The target is an HNH endonuclease.

Target sequence: MQTFLPYRSFVYSARVLDRQRLGKQRVETMQIMTALVEGTGWIHHPVTKMWRGYENSLMSYQYAICGEWVRRGYVDNVCLDKTLALFQSLPRNRRQPQDPHWLGKKKVHSSHRRNLLRKDPEWYGQFNWPEAPSTEPDYFYPQPLEI

Starting binder sequence: MKKESEAEVEIEADGIKFFITLIFLSQNIFLKVEEPSSGKSSKKLRKAHVPFDREDLDNFGKMSIILNKDDDGNPLSKEKLIEIAKRAIKEVKK

The two are predicted to dock like this:
Amino acid sequence: MQTFLPYRSFVYSARVLDRQRLGKQRVETMQIMTALVEGTGWIHHPVTKMWRGYENSLMSYQYAICGEWVRRGYVDNVCLDKTLALFQSLPRNRRQPQDPHWLGKKKVHSSHRRNLLRKDPEWYGQFNWPEAPSTEPDYFYPQPLEI
Amino acid sequence: MKKESEAEVEIEADGIKFFITLIFLSQNIFLKVEEPSSGKSSKKLRKAHVPFDREDLDNFGKMSIILNKDDDGNPLSKEKLIEIAKRAIKEVKK
Repeated sequence: MQTFLPYRSFVYSARVLDRQRLGKQRVETMQIMTALVEGTGWIHHPVTKMWRGYENSLMSYQYAICGEWVRRGYVDNVCLDKTLALFQSLPRNRRQPQDPHWLGKKKVHSSHRRNLLRKDPEWYGQFNWPEAPSTEPDYFYPQPLEI
Repeated sequence: MKKESEAEVEIEADGIKFFITLIFLSQNIFLKVEEPSSGKSSKKLRKAHVPFDREDLDNFGKMSIILNKDDDGNPLSKEKLIEIAKRAIKEVKK
């Protein structure tokens, strides 16, 4: 389970995902928001922890993911609306726009590109990324900022 | 622009009053449009989602709208929804 971010841009990241990963990402992002808001399901997963306190940014990511799915001609009846309802149920002080501290860091986005190249070298090879495919799953989950 | 998570505006177009909720996200803006219903307000809510980069908010020139496919009886064109969204963003920026 991952929020694939080959780029800092959520829209550009969504646009390069293969159809299968893009489709699954809608559901997984909704599940991450569920864990953050309701405290059920994937609450202990590293991906959930890296978005904690950045629910606005995760909502922005889900919009880009679901938006690309619909732009490609597919249907999204549930994932975007459910994720938005969860987000809007939060207190106002938890809904403010705020970028994750890890967003834009080369290590984060490079590790995601290496993993995508490993998973589907034919599809992701077309984007002229400089990385070699990883030899094993290489998910990097940024740690929360210390106080 | 203010660092609010939501704003609500009223936009009148072609004699019709539209209620618009703007939801400000880190890399885009949601725009939810409530279309008037004759005699009763609980009718089908048209949702339009307008992805803006935050950097484009000052430009107002780059917009796209994502429409749910289950919303097929709408009298609004995509071009009209974009016009309404631009006006709503400009109104909130005042």

All structures and outcomes below come from computer prediction rather than experimental measurement.

## Design 1

Following K47E/I66F/L67A, the complex shows essentially unchanged predicted binding. In binder strand 5, Phe66 keeps the isoleucine's contacts with target Tyr63, Gly67 and Val70 and also reaches Leu80. Binder Phe30 loses Leu80, however, so the larger ring may simply redistribute packing. Neither Glu47 nor Ala67 engages the target consistently.

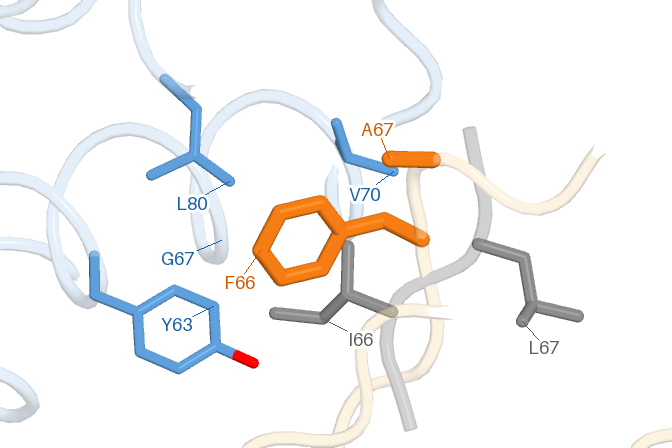
Substitutions I66F/L67A with target Tyr63, Gly67, Val70 and Leu80, showing old side chains in gray, new ones in orange and target residues in blue. In every panel, a dashed line is a polar contact in that particular model; the text goes by what most predictions agree on, which may be fewer bonds.

## Design 2

The L25F/K47Y/L67V variant is predicted to bind about as well as the best design so far, still the starting sequence. Binder loop residue Leu25 rests against target Met59, Ser60 and Phe87, and phenylalanine adds Asn56 and Tyr63, suggesting room for a larger hydrophobe. The binder shifts, gaining contacts elsewhere but losing those of its Phe30 and His49 with target Leu80. Tyr47 and Val67 form no lasting contacts.

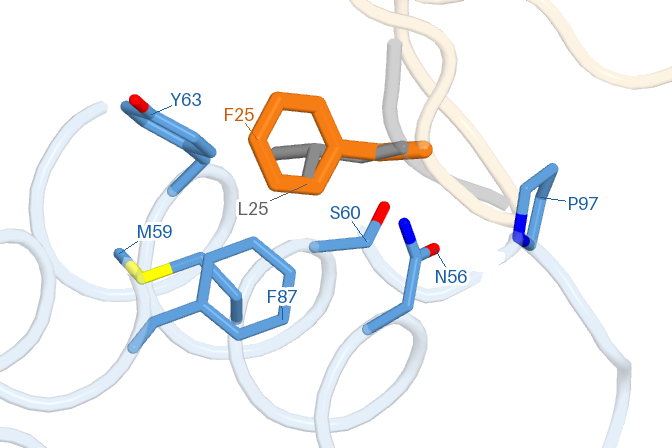
Substitution L25F with target Asn56, Met59, Ser60, Tyr63 and Phe87.

## Design 3

The computed verdict on E34F/R54D is little change in binding. Binder position 34, in strand 3, engages the target with neither side chain, and loop residue Arg54 only grazes target Pro97 before its replacement. Such peripheral placement probably explains why even a charge reversal matters so little.

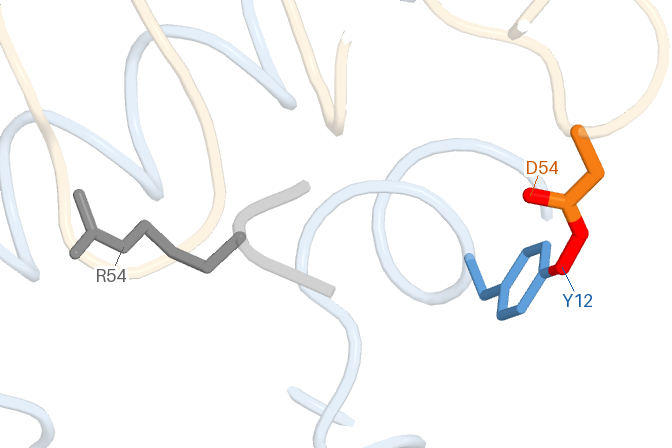
Substitution R54D with target Tyr12, the old binder superimposed on the new pose.

## Design 4

The predicted outcome of K3E/S5T/L25Q is a large loss of binding. The binder can no longer be placed reliably, so its new contacts are unknown. Previously, its Lys3 and Ser5 lay beside the target loop spanning Arg95 to Pro97. A polar glutamine would poorly replace Leu25 against target Met59 and Phe87, a plausible cause, though it is not tested alone.

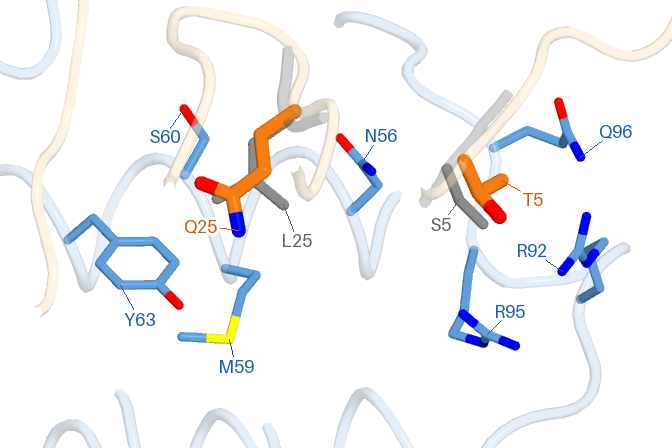
Substitutions L25Q/S5T with target Met59, Ser60, Tyr63, Arg95 and Gln96.

## Design 5

Following F24M/L25V/D70E, the complex shows severely impaired predicted binding, with no dependable binding geometry. Binder Phe24 had hydrogen-bonded to target Asn56 through its backbone, which methionine could in principle also do, while Asp70 had no persistent contact. The shorter, branched Val25 may fail to reach target Met59 and Phe87, although losing the Phe24 ring could also disturb binder strand 2.

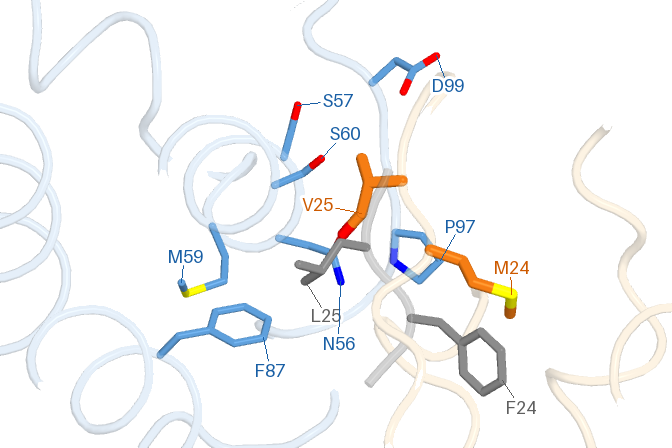
Substitutions L25V/F24M with target Asn56, Ser57, Met59, Ser60 and Phe87.

## Design 6

The I23F/F30G/N59D variant is predicted to bind better than the starting sequence and becomes the best design so far. In binder strand 2, Phe23 retains the contact with target Leu84 and extends to Gln88. In strand 3, Gly30 gives up the phenylalanine's packing against target Met59, Tyr63, Leu80 and Leu84, only brushing Tyr63. Binder Asp59 stays off the interface. Removing one ring while adding another may let the sheet settle differently, but no single substitution can be credited.

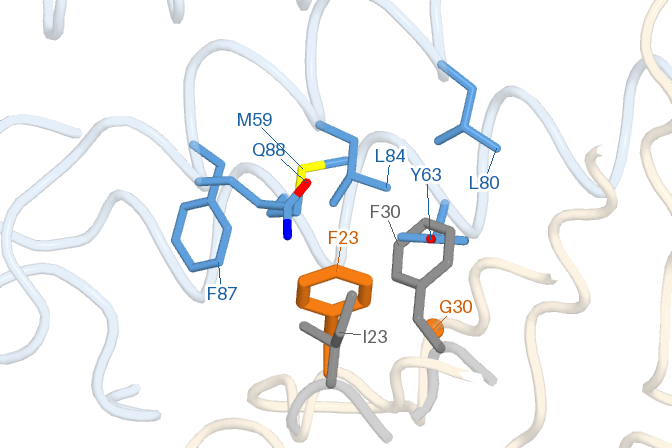
Substitutions I23F/F30G with target Met59, Tyr63, Leu80, Leu84 and Gln88.

## Design 7

The computed verdict on E4K/P51T is improved binding, and both substitutions are carried forward. In binder strand 4, Thr51 lies against target Tyr63 as proline did. Lys4 loses the glutamate's marginal contact with target Arg92, while neighboring binder Ser5 gains a hydrogen bond to Gln96. Threonine generally suits a strand better than proline, which may help, but the contacts do not clearly explain the gain.

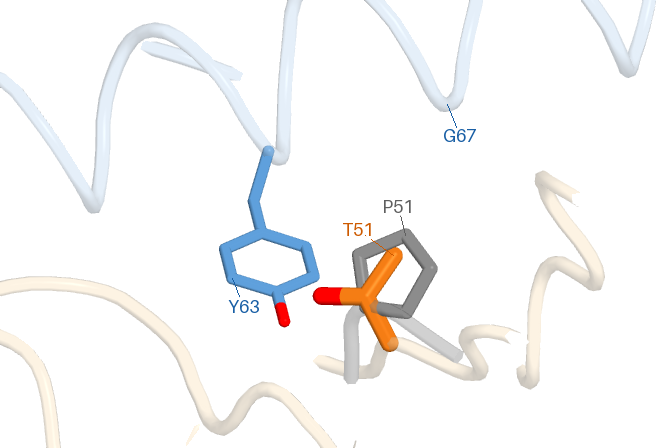
Substitution P51T with target Tyr63 and Gly67.

## Design 8

The predicted outcome of S5P/I66V is no appreciable change from Design 7. Binder Pro5 trades the serine's hydrogen bond and packing with target Gln96 for contacts with Arg92 and Arg95. The smaller binder Val66 keeps target Cys66 and Leu80 but loses Gly67 and Val70. Both sites appear tolerant, unless the effects cancel.

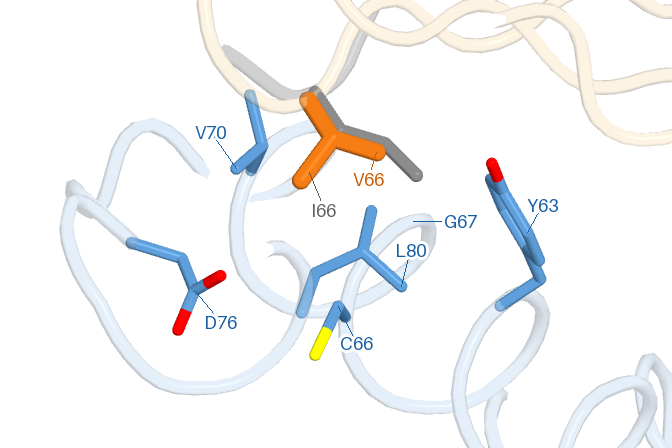
Substitution I66V with target Cys66, Gly67, Val70 and Leu80.

## Design 9

Following S5P/T21I, the complex shows about the same predicted binding as Design 7. Binder Pro5 again exchanges target Gln96 for Arg92 and Arg95, suggesting that the serine's hydrogen bond is dispensable. In strand 2, Ile21 only skims target Gln88, so its added hydrophobic surface finds little to cover.

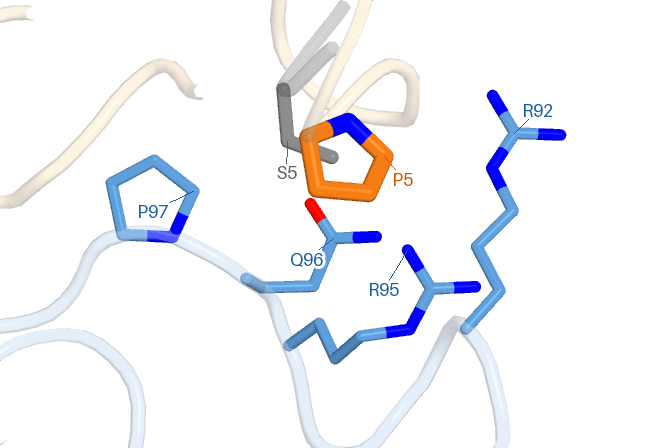
Substitution S5P with target Arg92, Arg95, Gln96 and Pro97.

## Design 10

The K32I/R54S/I65L variant is expected to bind about as well as the best design so far. In binder strand 3, Ile32 preserves the lysine's contact with target Leu84 but cannot make its hydrogen bond to Gln88, which therefore seems nonessential. Ser54 remains off the interface, and Leu65, like isoleucine, only grazes target Val70.

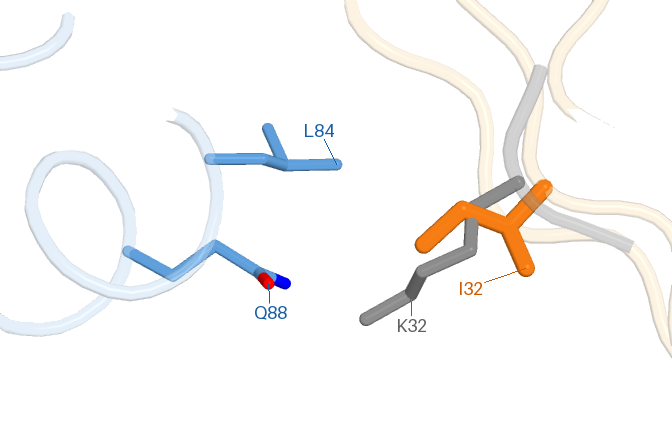
Substitution K32I with target Leu84 and Gln88.

## Design 11

The computed verdict on S42A/D53P/I65V is improved binding, making this the best design so far. Binder Ala42 and Pro53 have no lasting target contacts, and Val65 remains marginal to target Val70. Binder Asn28 gains packing against target Tyr63 but loses a hydrogen bond to the Ser60 backbone, while binder His49 loses its contacts with Tyr63. These changes do not explain the gain, which may arise indirectly from the binder's conformation.

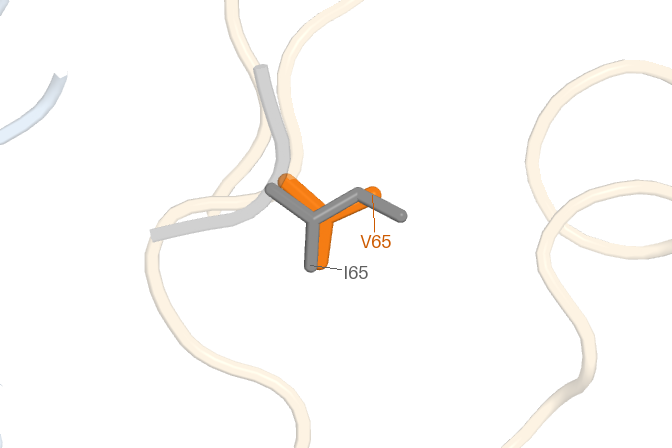
Substitution I65V, with no target residue near enough to be drawn.

## Design 12

The predicted outcome of S5P/H49F is a loss of binding relative to Design 11. Binder Pro5 adds target Arg92 and Arg95 to its Gln96 contact. In strand 4, Phe49 keeps the histidine's packing against target Leu80 and Asp81 and adds Leu84, but cannot hydrogen-bond to Asp81. Binder Asn28 also loses target Tyr63. Since S5P was tolerated earlier, the likelier cause is the nonpolar ring placed beside a carboxylate.

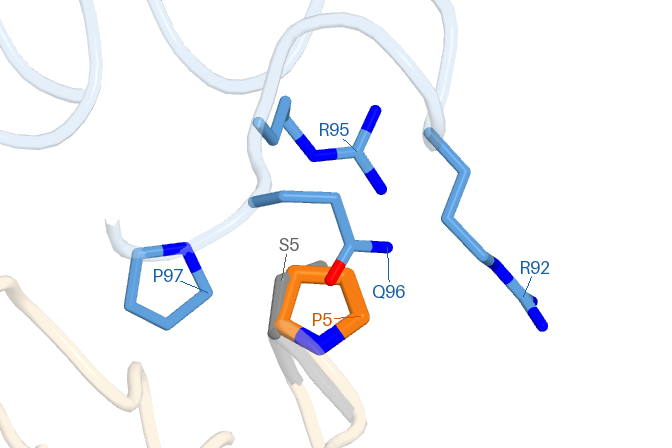
Substitution S5P with target Arg92, Arg95, Gln96 and Pro97.

## Design 13

Following L25A/Q27M/V65Y, the complex shows greatly impaired predicted binding, and the binder's position becomes uncertain. Alanine removes most of the side chain that binder Leu25 set against target Met59, Ser60, Tyr63 and Phe87. Methionine lacks the amide with which binder Gln27 bonded to the backbone of target Arg8 and Phe10. Either loss could be responsible, as could the bulk of Tyr65 at the interface edge.

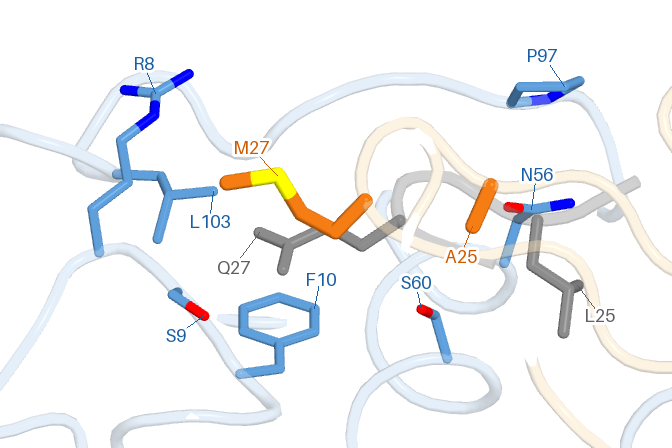
Substitutions Q27M/L25A with target Arg8, Ser9, Phe10, Asn56 and Ser60.

## Design 14

The S5P/L31F variant is predicted to bind about as well as Design 11. Binder Phe31, in strand 3, touches target Tyr63 as lightly as leucine did. Pro5 makes the same contacts as in Design 12, this time without a net penalty, which further implicates H49F in that loss.

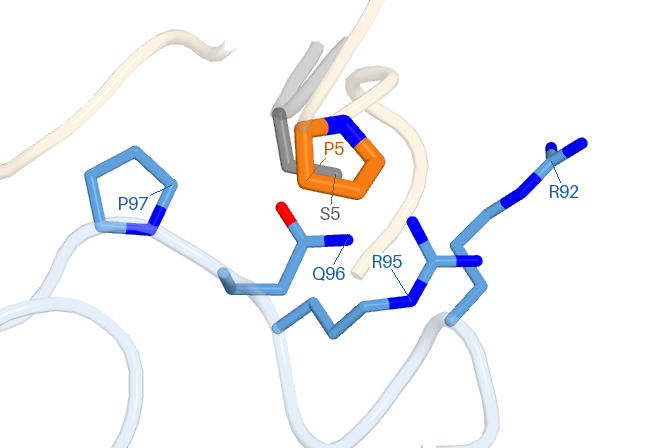
Substitution S5P with target Arg92, Arg95, Gln96 and Pro97.

## Design 15

The computed verdict on S5W/Q27T is essentially unchanged binding. Where serine met only target Gln96, binder Trp5 also covers Arg92, Arg95 and Pro97 and hydrogen-bonds to the Arg92 backbone. Binder Thr27 loses the bonds to the backbone of target Arg8 and Phe10, but stays against Phe10 and gains a side-chain bond to Ser60. Binder Ser26 also bonds to Ser60. These gains may offset the losses, so glutamine appears replaceable in this setting.

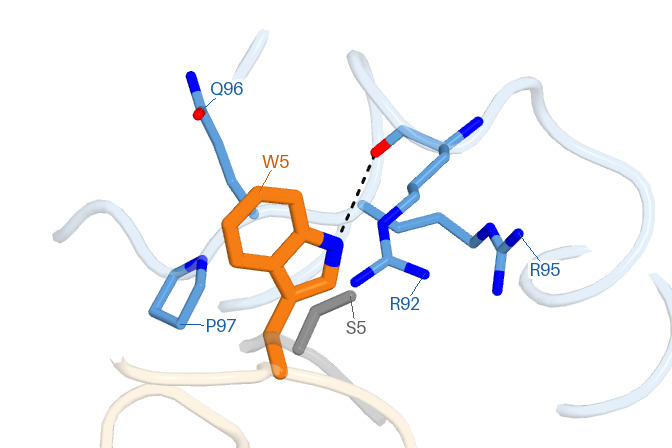
Substitution S5W with target Arg92, Arg95, Gln96 and Pro97.

## Final design and target preferences

The best design overall is Design 11, which carries E4K/I23F/F30G/S42A/P51T/D53P/N59D/I65V. It is predicted to bind far better than the starting sequence, with a confidently modelled interface.

Final binder sequence: MKKKSEAEVEIEADGIKFFITLFFLSQNIGLKVEEPSSGKSAKKLRKAHVTFPREDLDDFGKMSVILNKDDDGNPLSKEKLIEIAKRAIKEVKK

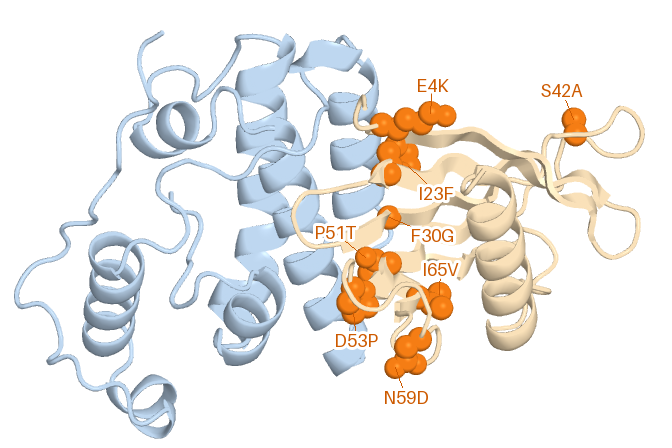
The final complex, with the target in pale blue, the binder in pale orange and side chains that differ from the start as orange spheres.

The predictions favor preserving binder residues 24–28, which lie along the target helix bearing Asn56, Ser57, Ser60 and Tyr63. Position 25 appears to need a large hydrophobe, leucine or phenylalanine, against target Met59 and Phe87. Every design with glutamine, valine or alanine there fares far worse, though each carries other substitutions. Binder Phe24 and Ser26 supply backbone hydrogen bonds, while the polar side chains of Ser26, Gln27 and Asn28 bond to target Ser57, the Arg8 and Phe10 backbone, and Ser60, respectively. Threonine can also serve at 27.

Around this core, the favored arrangement sets binder Phe23 against target Leu84 and Gln88, paired with Gly30, and places Thr51 against Tyr63 and a hydrophobe at 66 near Leu80. Target Asp81 appears to prefer polar partners, receiving a hydrogen bond from binder His49 and a salt bridge from Lys47. Binder Glu6 likewise pairs with target Arg95. The main changes to avoid are a smaller or polar residue at 25 and a purely nonpolar ring at 49, while extra bulk at 5 or 31 brings no evident predicted benefit.